The target is a stress-response A/B barrel domain-containing protein from Micrococcaceae.

Target sequence: MTDDAENEREISLTRPDYGPGIVRHIVLFRYRDDIDGKDLQEIEQKFHEIQTSKRDGRPYILSIESGAQNSPEGLGQGFHQAYIVSFASQGDRNYYVGEPLITDPALYDPMHHAFKSFITNYISGQESSVLVFDLHVQAPQ

Starting minibinder: QSSAPSNKSIDDLSKEELIRLVRGMLKIQKNPVIKERMIDLLAKKDELDEDEFREGVKEIIKLLI

Modelled complex:
């Protein structure tokens, strides 16, 4: 694929009207053992600050919801905290996610990109310390 | 309580532990772009010192987030 064709593909994949409908982007983190309450506050603050991010001067993230593991079942596989980021389209979700799907920095969210660097300081060095599950909410007929 | 693997910081892993981490991630990774990045990093393991290899691991981890 040529550079021009790849850029045109990435423009198409990030259009706000690409794949319309609510997308829930769910991220689970497993943190290193020596994380403390101040670290958790900073992580939560920086993640929720991403809500203020704008695309072409307009907010595009519908919501960010978060919480610590609260299930008594013991089936959480050691993940400590979840974030649910909601978008109006797959295109907005793709703009948020960025790499590896979107490689052109002009076509992804710089605030989320910076958060990726920040969060690596806190996640566990185990092989499954981030889990991502995206769902497209089905509209009832 | 069963002994669980400790959640060591990426900054606290030795080069040997970092190599094992990338190999473990590669075994379960399905995204071909991310797999290629892991393979490329492992191919350089003898060329990179520990700090350089750690930076490579962090760049891969950013792709998972």
């Amino acid at each position: 694929m040529t550079d021009d064709a790849e850029n045109e593909r990435e423009i198409s994949l990030t259009r706000p009207d690409y794949g319309p409908g609510i997308v829930r982007h769910i991220v689970l983190f497993r943190y290193r053992d020596d994380i403390d309450g101040k670290d958790l506050q900073e992580i939560e603050q920086k993640f929720h600050e991403i809500q203020t991010s704008k695309r072409d001067g307009r907010p595009y993230i519908l919501s960010i919801e978060s919480g610590a593991q609260n299930s008594p079942e013991g089936l959480g596989q050691g993940f400590h905290q979840a974030y649910i980021v909601s978008f109006a389209s797959q295109g907005d979700r793709n703009y948020y996610v960025g790499e590896p799907l979107i490689t052109d920095p002009a076509l992804y969210d710089p605030m989320h990109h910076a958060f990726k660097s920040f969060i690596t300081n806190y996640i566990s060095g185990q092989e499954s310390s981030v889990l991502v599950f995206d769902l497209h909410v089905q509209a009832p007929q | 309580q069963s002994s669980a693997p400790s959640n060591k910081s990426i900054d606290d892993l030795s080069k040997e532990e970092l190599i094992r981490l990338v190999r473990g991630m590669l075994k379960i990774q399905k995204n071909p772009v991310i797999k290629e990045r892991m393979i490329d990093l492992l191919a350089k393991k003898d060329e990179l010192d520990e700090d350089e290899f750690r930076e490579g691991v962090k760049e891969i981890i950013k792709l998972l987030i």

All structures and binding outcomes here come from computation, not experiment.

## Mutant 1: S9G and K62M

S9G changes a binder loop serine that rests on target R32. K62M replaces a helix 3 lysine that lies against target K116 and S117, hydrogen bonding to the latter. Against the starting design, the pair likely wins on binding and becomes the parent sequence.

G9 only grazes the target, while M62 adds contact with target H113 and a backbone hydrogen bond to K116. Methionine may suit this spot because it offers length without a positive charge beside K116, though either mutation could be responsible.

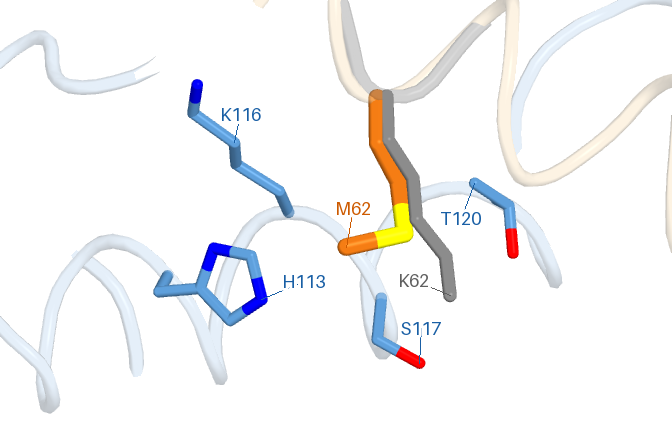
K62M beside target H113, K116 and S117, with the old side chain gray, the new one orange and target residues blue. In every panel, a dashed line is a polar contact in that particular model; the text follows the consensus of the predictions, so the two can differ.

## Mutant 2: L21H and K58R

L21H alters a helix 1 leucine lying along the target's G125–E127 loop, and K58R a helix 3 lysine touching target T120. Predicted binding is far worse than that of the parent sequence.

Both new residues gain hydrogen bonds, H21 to the target's G125 backbone and R58 to T120, but binder M25 loses target E127. The bonds may not repay the cost of taking polar groups out of water.

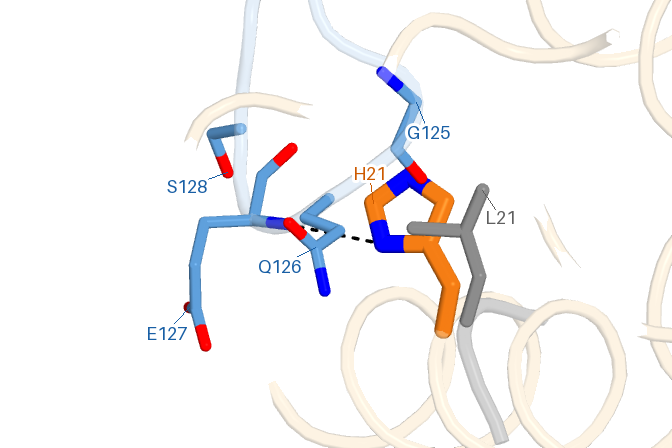
L21H against target G125, Q126 and E127.

## Mutant 3: G9P and V33Y

G9P stiffens the binder's N-terminal loop where it brushes target R32, and V33Y enlarges a helix 2 residue on target P100. The predictions class this mutant as strongly affinity-reducing.

The binder shifts, gaining hydrogen bonds to target N121 but losing those from N7 to target D33. Either proline's rigidity or tyrosine's bulk could force the move.

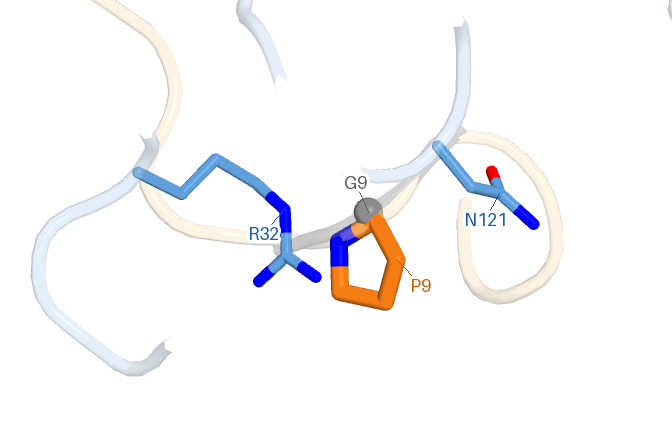
G9P near target R32 and N121, with the old binder laid onto the new pose.

## Mutant 4: K8I and I65G

K8I changes a residue whose backbone bonds to target G125. I65G strips the binder's last side chain, which nestles against target F29, K116 and V130. Introducing both is expected to lower binding.

I8 keeps the backbone bond. G65 gains one to target H25 but gives up the hydrophobic packing, the likelier source of the loss.

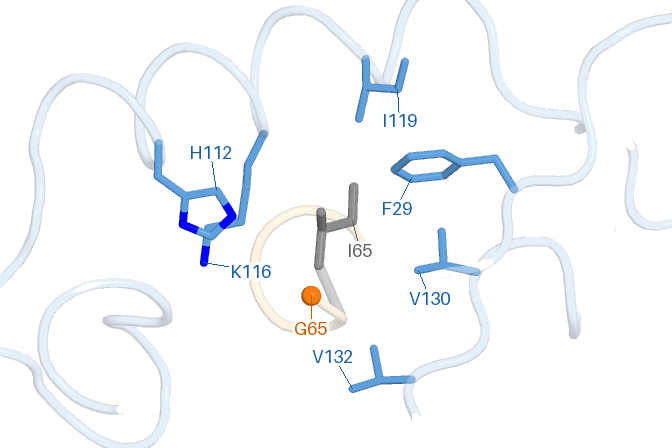
I65G near target F29, K116 and V130.

## Mutant 5: I10V and M62R

I10V shortens a loop residue that skims target T120, I123 and G125. M62R replaces the methionine on target H113, K116 and S117. With both in place, predicted binding falls.

V10 no longer reaches T120, and R62 loses H113 and the backbone bond to K116. Returning a positive charge beside that target lysine may also hurt.

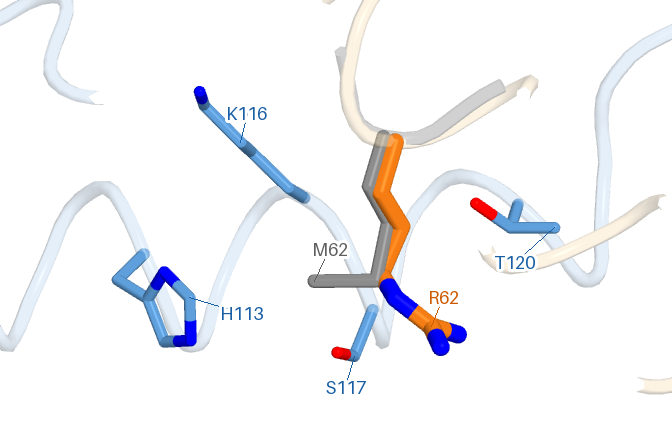
M62R beside target H113, K116 and S117.

## Mutant 6: G9K and I28V

G9K adds a long side chain near target R32, and I28V trims a helix 1 contact with target E127. Against the parent sequence, the pair likely loses on binding.

K9 forms a salt bridge with target D39, but the binder shifts, K8 loses its backbone bond to target G125, and V28 lets go of E127. The new charge pair apparently cannot make up for the disruption.

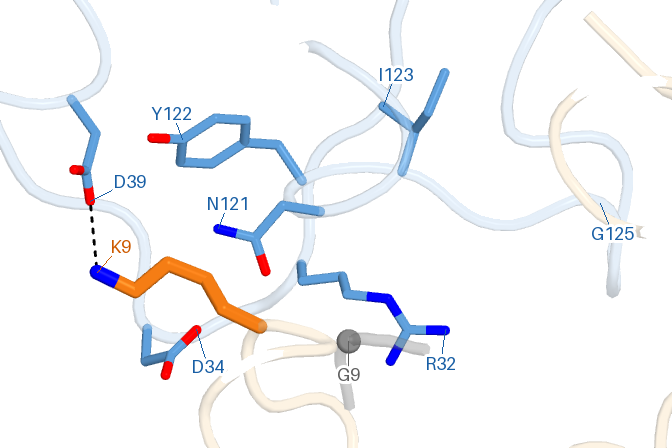
G9K among target R32, D34, D39 and N121.

## Mutant 7: L13N and M62A

L13N makes a loop residue polar where it grazes target G125, while M62A cuts back the side chain spanning target H113, K116 and S117. Modelled binding is much worse than the parent's.

N13 hydrogen bonds to the G125 backbone, but A62 reaches only K116. Lost coverage of the target helix is a plausible cause.

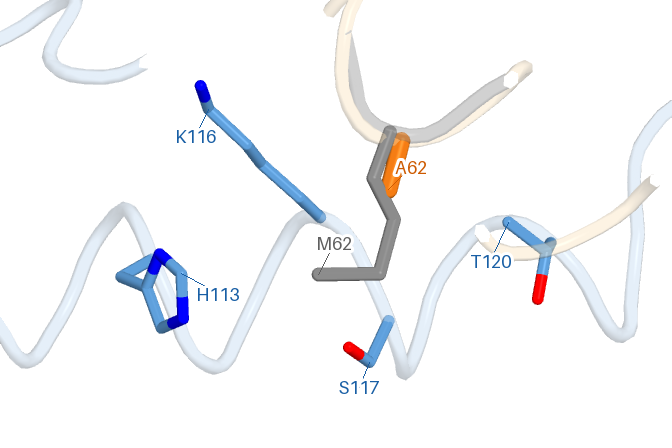
M62A beside target H113, K116 and S117.

## Mutant 8: I34A and K58F

I34A shrinks a helix 2 contact with target P100, and K58F puts a ring in place of the lysine on target T120. The computed verdict is strongly affinity-reducing.

F58 still meets T120, but A34 has no lasting target contact. Proline's nonpolar ring probably needs a larger partner than alanine.

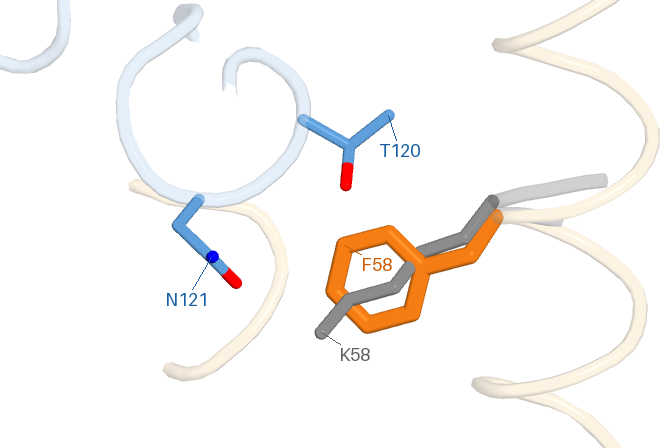
K58F near target T120 and N121.

## Mutant 9: S6V and D11S

S6V and D11S change loop residues that lightly touch target D33 and N121, respectively. Introducing them should leave predicted binding about where it is, and the parent sequence stays.

V6 remains peripheral and S11 makes no steady contact, so little seems to be gained or lost.

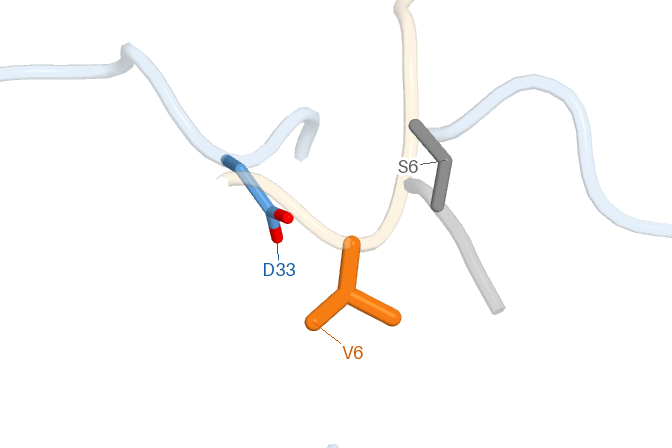
S6V near target D33.

## Mutant 10: N7G and S14T

N7G removes an asparagine that hydrogen bonds to target D33 and Q126. S14T changes a residue with no regular target contact. With both in place, modelled binding stays roughly level, and neither is kept.

G7 retains the backbone-to-backbone bond with D33, suggesting that the main chain matters more here than the side chain.

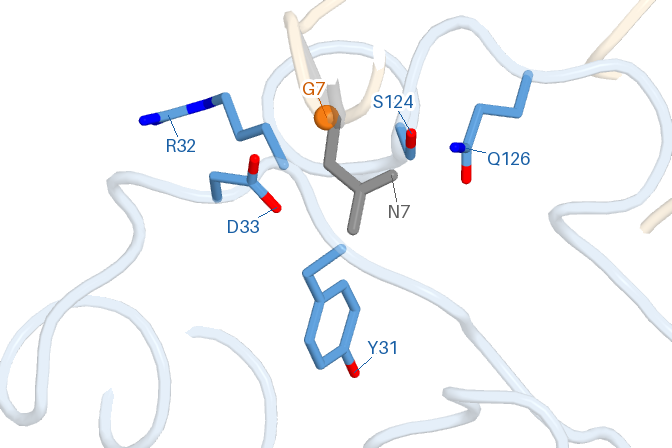
N7G near target D33 and Q126.

## Mutant 11: L13F and L63F

L13F enlarges a leucine at the edge of target G125, and L63F a helix 3 leucine on target E99 and P100. Against the parent sequence, this mutant likely loses heavily on binding.

Both rings settle on those same residues, while binder K58 loses target T120. The extra bulk may disturb how helix 3 sits.

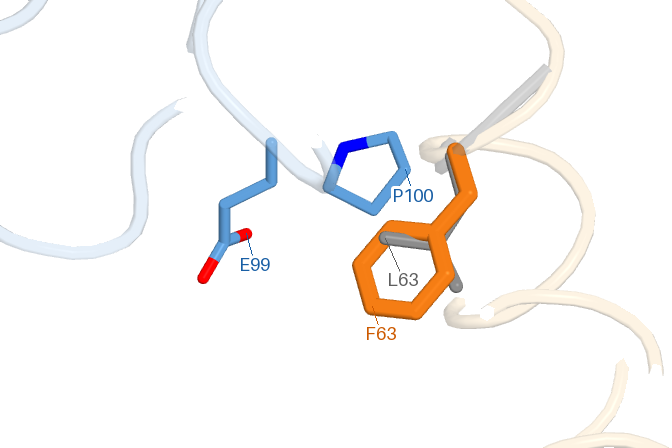
L63F against target E99 and P100.

## Mutant 12: I10V and K58I

I10V again shortens the residue skimming target T120, I123 and G125, now alongside K58I, which replaces the lysine on T120. Predicted binding is worse than the parent's.

I58 keeps that contact, V10 slips off T120, and binder V33 leaves target P100. Both I10V mutants fare worse, but neither isolates its effect.

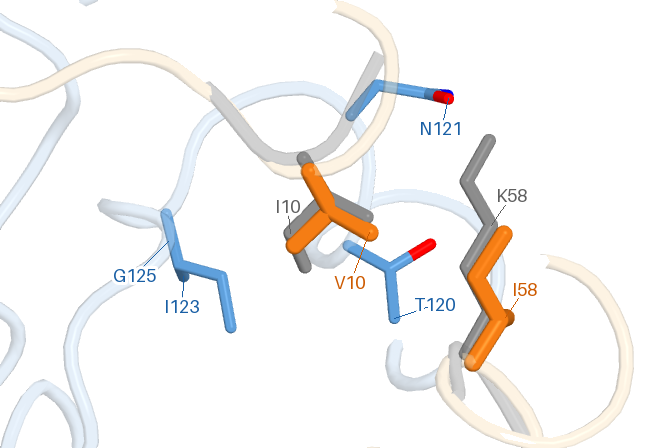
I10V and K58I near target T120, I123 and G125.

## Mutant 13: N7G and D11N

N7G again removes the asparagine bonded to target D33 and Q126, while D11N neutralizes an aspartate that brushes target N121. The predictions class this mutant as affinity-enhancing, and it becomes the parent sequence.

G7 keeps its backbone bond to D33, and N11 gains a hydrogen bond to N121. Earlier pairs containing N7G or D11S only tied, which hints that the new bond, more than the lost charge, is what helps.

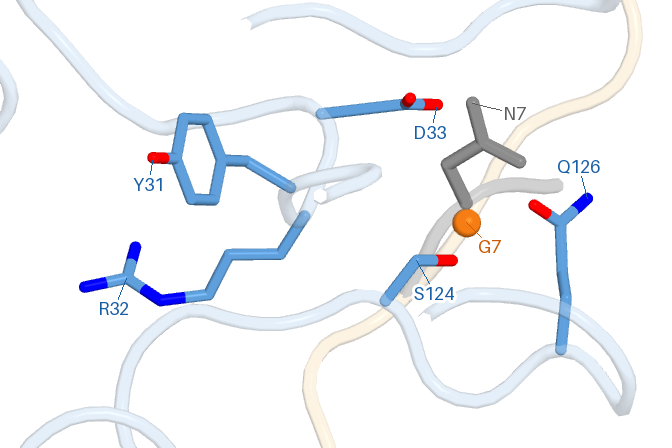
N7G near target R32, D33 and Q126.

## Mutant 14: L21A and M25F

L21A shrinks the leucine along target G125–E127, and M25F enlarges its helix 1 neighbor on E127. Introducing them is predicted to lower binding.

F25 reaches target Q126 as well, but A21 makes only glancing contact, and binder I28 and I61 lose their partners. The ring apparently cannot replace the missing packing.

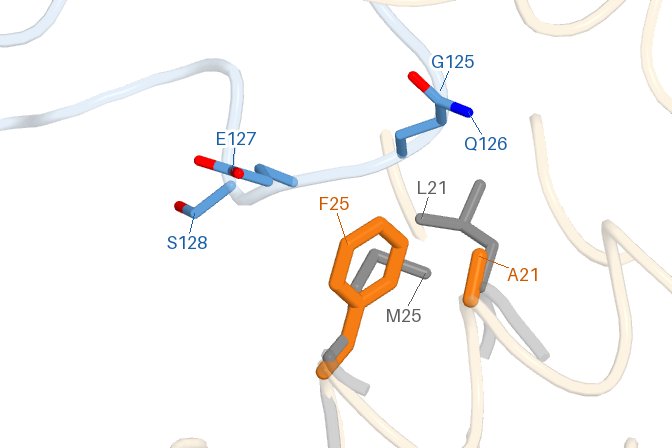
L21A and M25F along target G125, Q126 and E127.

## Mutant 15: I34L and I65E

I34L reshapes the contact with target P100, and I65E charges the side chain against target F29, K116 and V130. With both in place, computed binding falls sharply.

L34 stays on P100, while E65 loses V130 and forms no salt bridge with K116. A carboxylate probably suits this largely hydrophobic patch poorly.

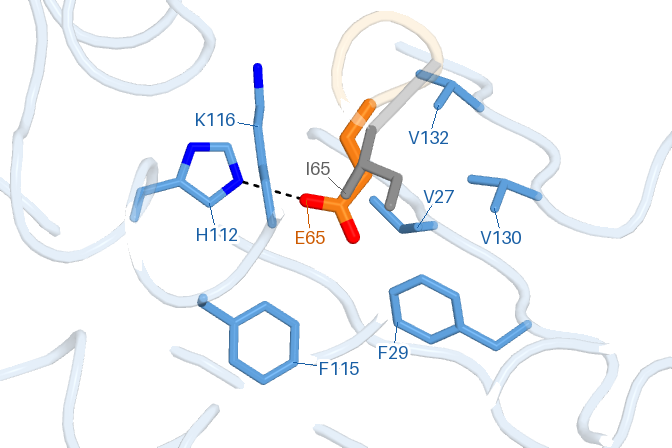
I65E near target F29, K116 and V130.

## Mutant 16: K58D and L63F

K58D reverses the charge on target T120, and L63F again enlarges the leucine on target E99 and P100. Against the parent sequence, the pair likely loses by a wide margin.

The short D58 hardly reaches T120, and although F63 keeps its partners, binder L21 and I28 lose contacts. The binder may sit less snugly overall.

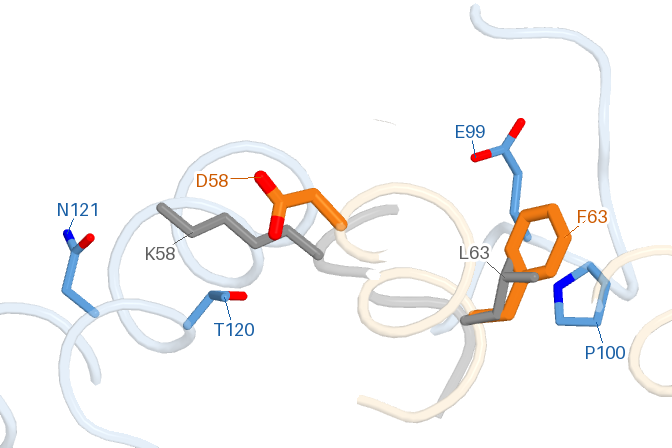
L63F and K58D near target E99, P100 and T120.

## Mutant 17: G7A and I10Q

G7A adds a methyl where the binder backbone meets target D33. I10Q makes the residue skimming target T120 and I123–G125 polar. Expected binding is far worse than the parent's.

A7 adds a backbone hydrogen bond to D33, and Q10 loses only faint contacts. These changes do not explain so large a drop.

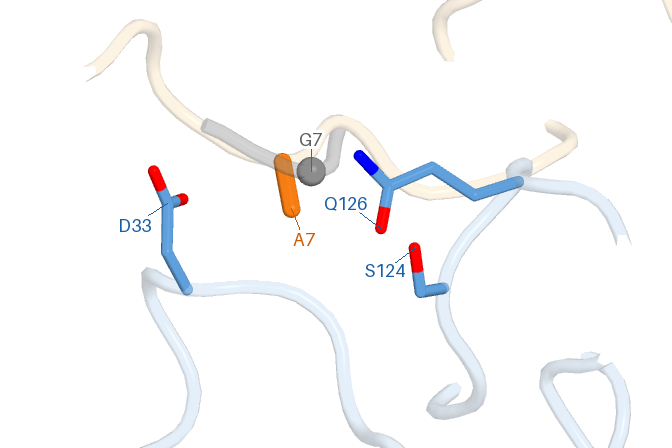
G7A near target D33, S124 and Q126.

## Mutant 18: I28F and M62N

I28F enlarges the residue on target E127, and M62N puts a short amide in place of the methionine on target H113, K116 and S117. The modelled result is strongly affinity-reducing.

F28 only grazes E127. N62 hydrogen bonds to target T120 but abandons H113 and S117, again suggesting that this position needs reach.

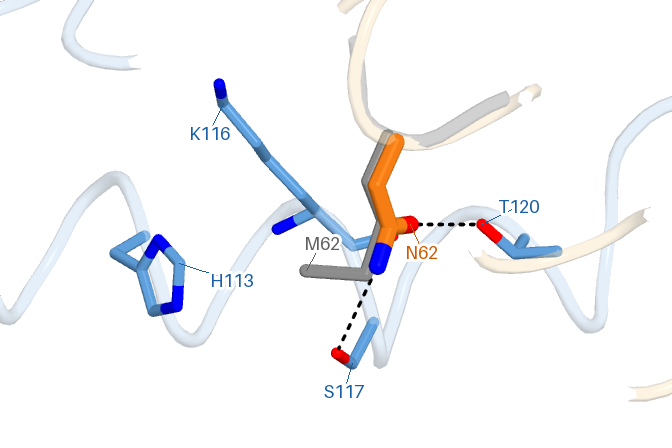
M62N beside target H113, K116, S117 and T120.

## Mutant 19: L21F and L63W

L21F and L63W put aromatics in place of the leucines on target G125–E127 and E99–P100. Introducing them is expected to lower binding.

Both keep their partners, but binder I28 loses target E127 and I61 loses target I123. The rings may prop the binder away from neighboring contacts.

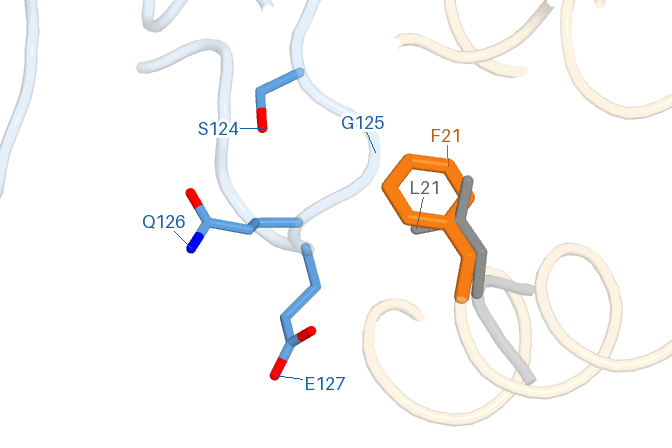
L21F against target G125, Q126 and E127.

## What this target wants

The best design is mutant 13, carrying N7G, S9G, D11N and K62M. It has a confidently modelled interface and is predicted to bind far better than the starting design.

Final sequence: QSSAPSGKGINDLSKEELIRLVRGMLKIQKNPVIKERMIDLLAKKDELDEDEFREGVKEIIMLLI

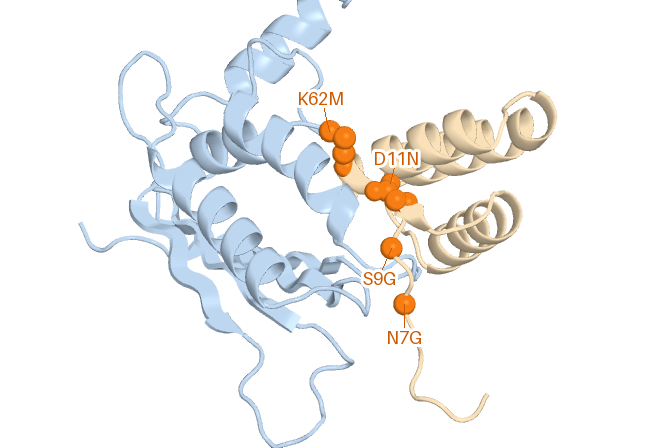
The final complex, with the target pale blue, the binder pale orange and side chains that differ from the start as orange spheres.

Mutations came in pairs, so each preference is an inference. At the binder's C-terminal end, the predictions favor a long, uncharged M62 across target H113, K116 and S117, and a hydrophobic I65 against target F29 and V130. They also favor keeping K58 on target T120, with I61 resting on target I123.

Medium-sized aliphatic side chains fare best on the target's loops: binder I34 and L63 at P100, and L21, M25 and I28 along G125–E127. In the binder's N-terminal loop, the models favor backbone bonds from positions 7 and 8 to target D33 and G125, glycine at 9, isoleucine at 10, and an asparagine at 11 that reaches target N121.

The predictions argue against swapping these aliphatic contacts for aromatics, cutting them back to alanine or glycine, or placing charges at 62 or 65. A new hydrogen bond or salt bridge seldom appears to pay when it costs existing packing or shifts the binder.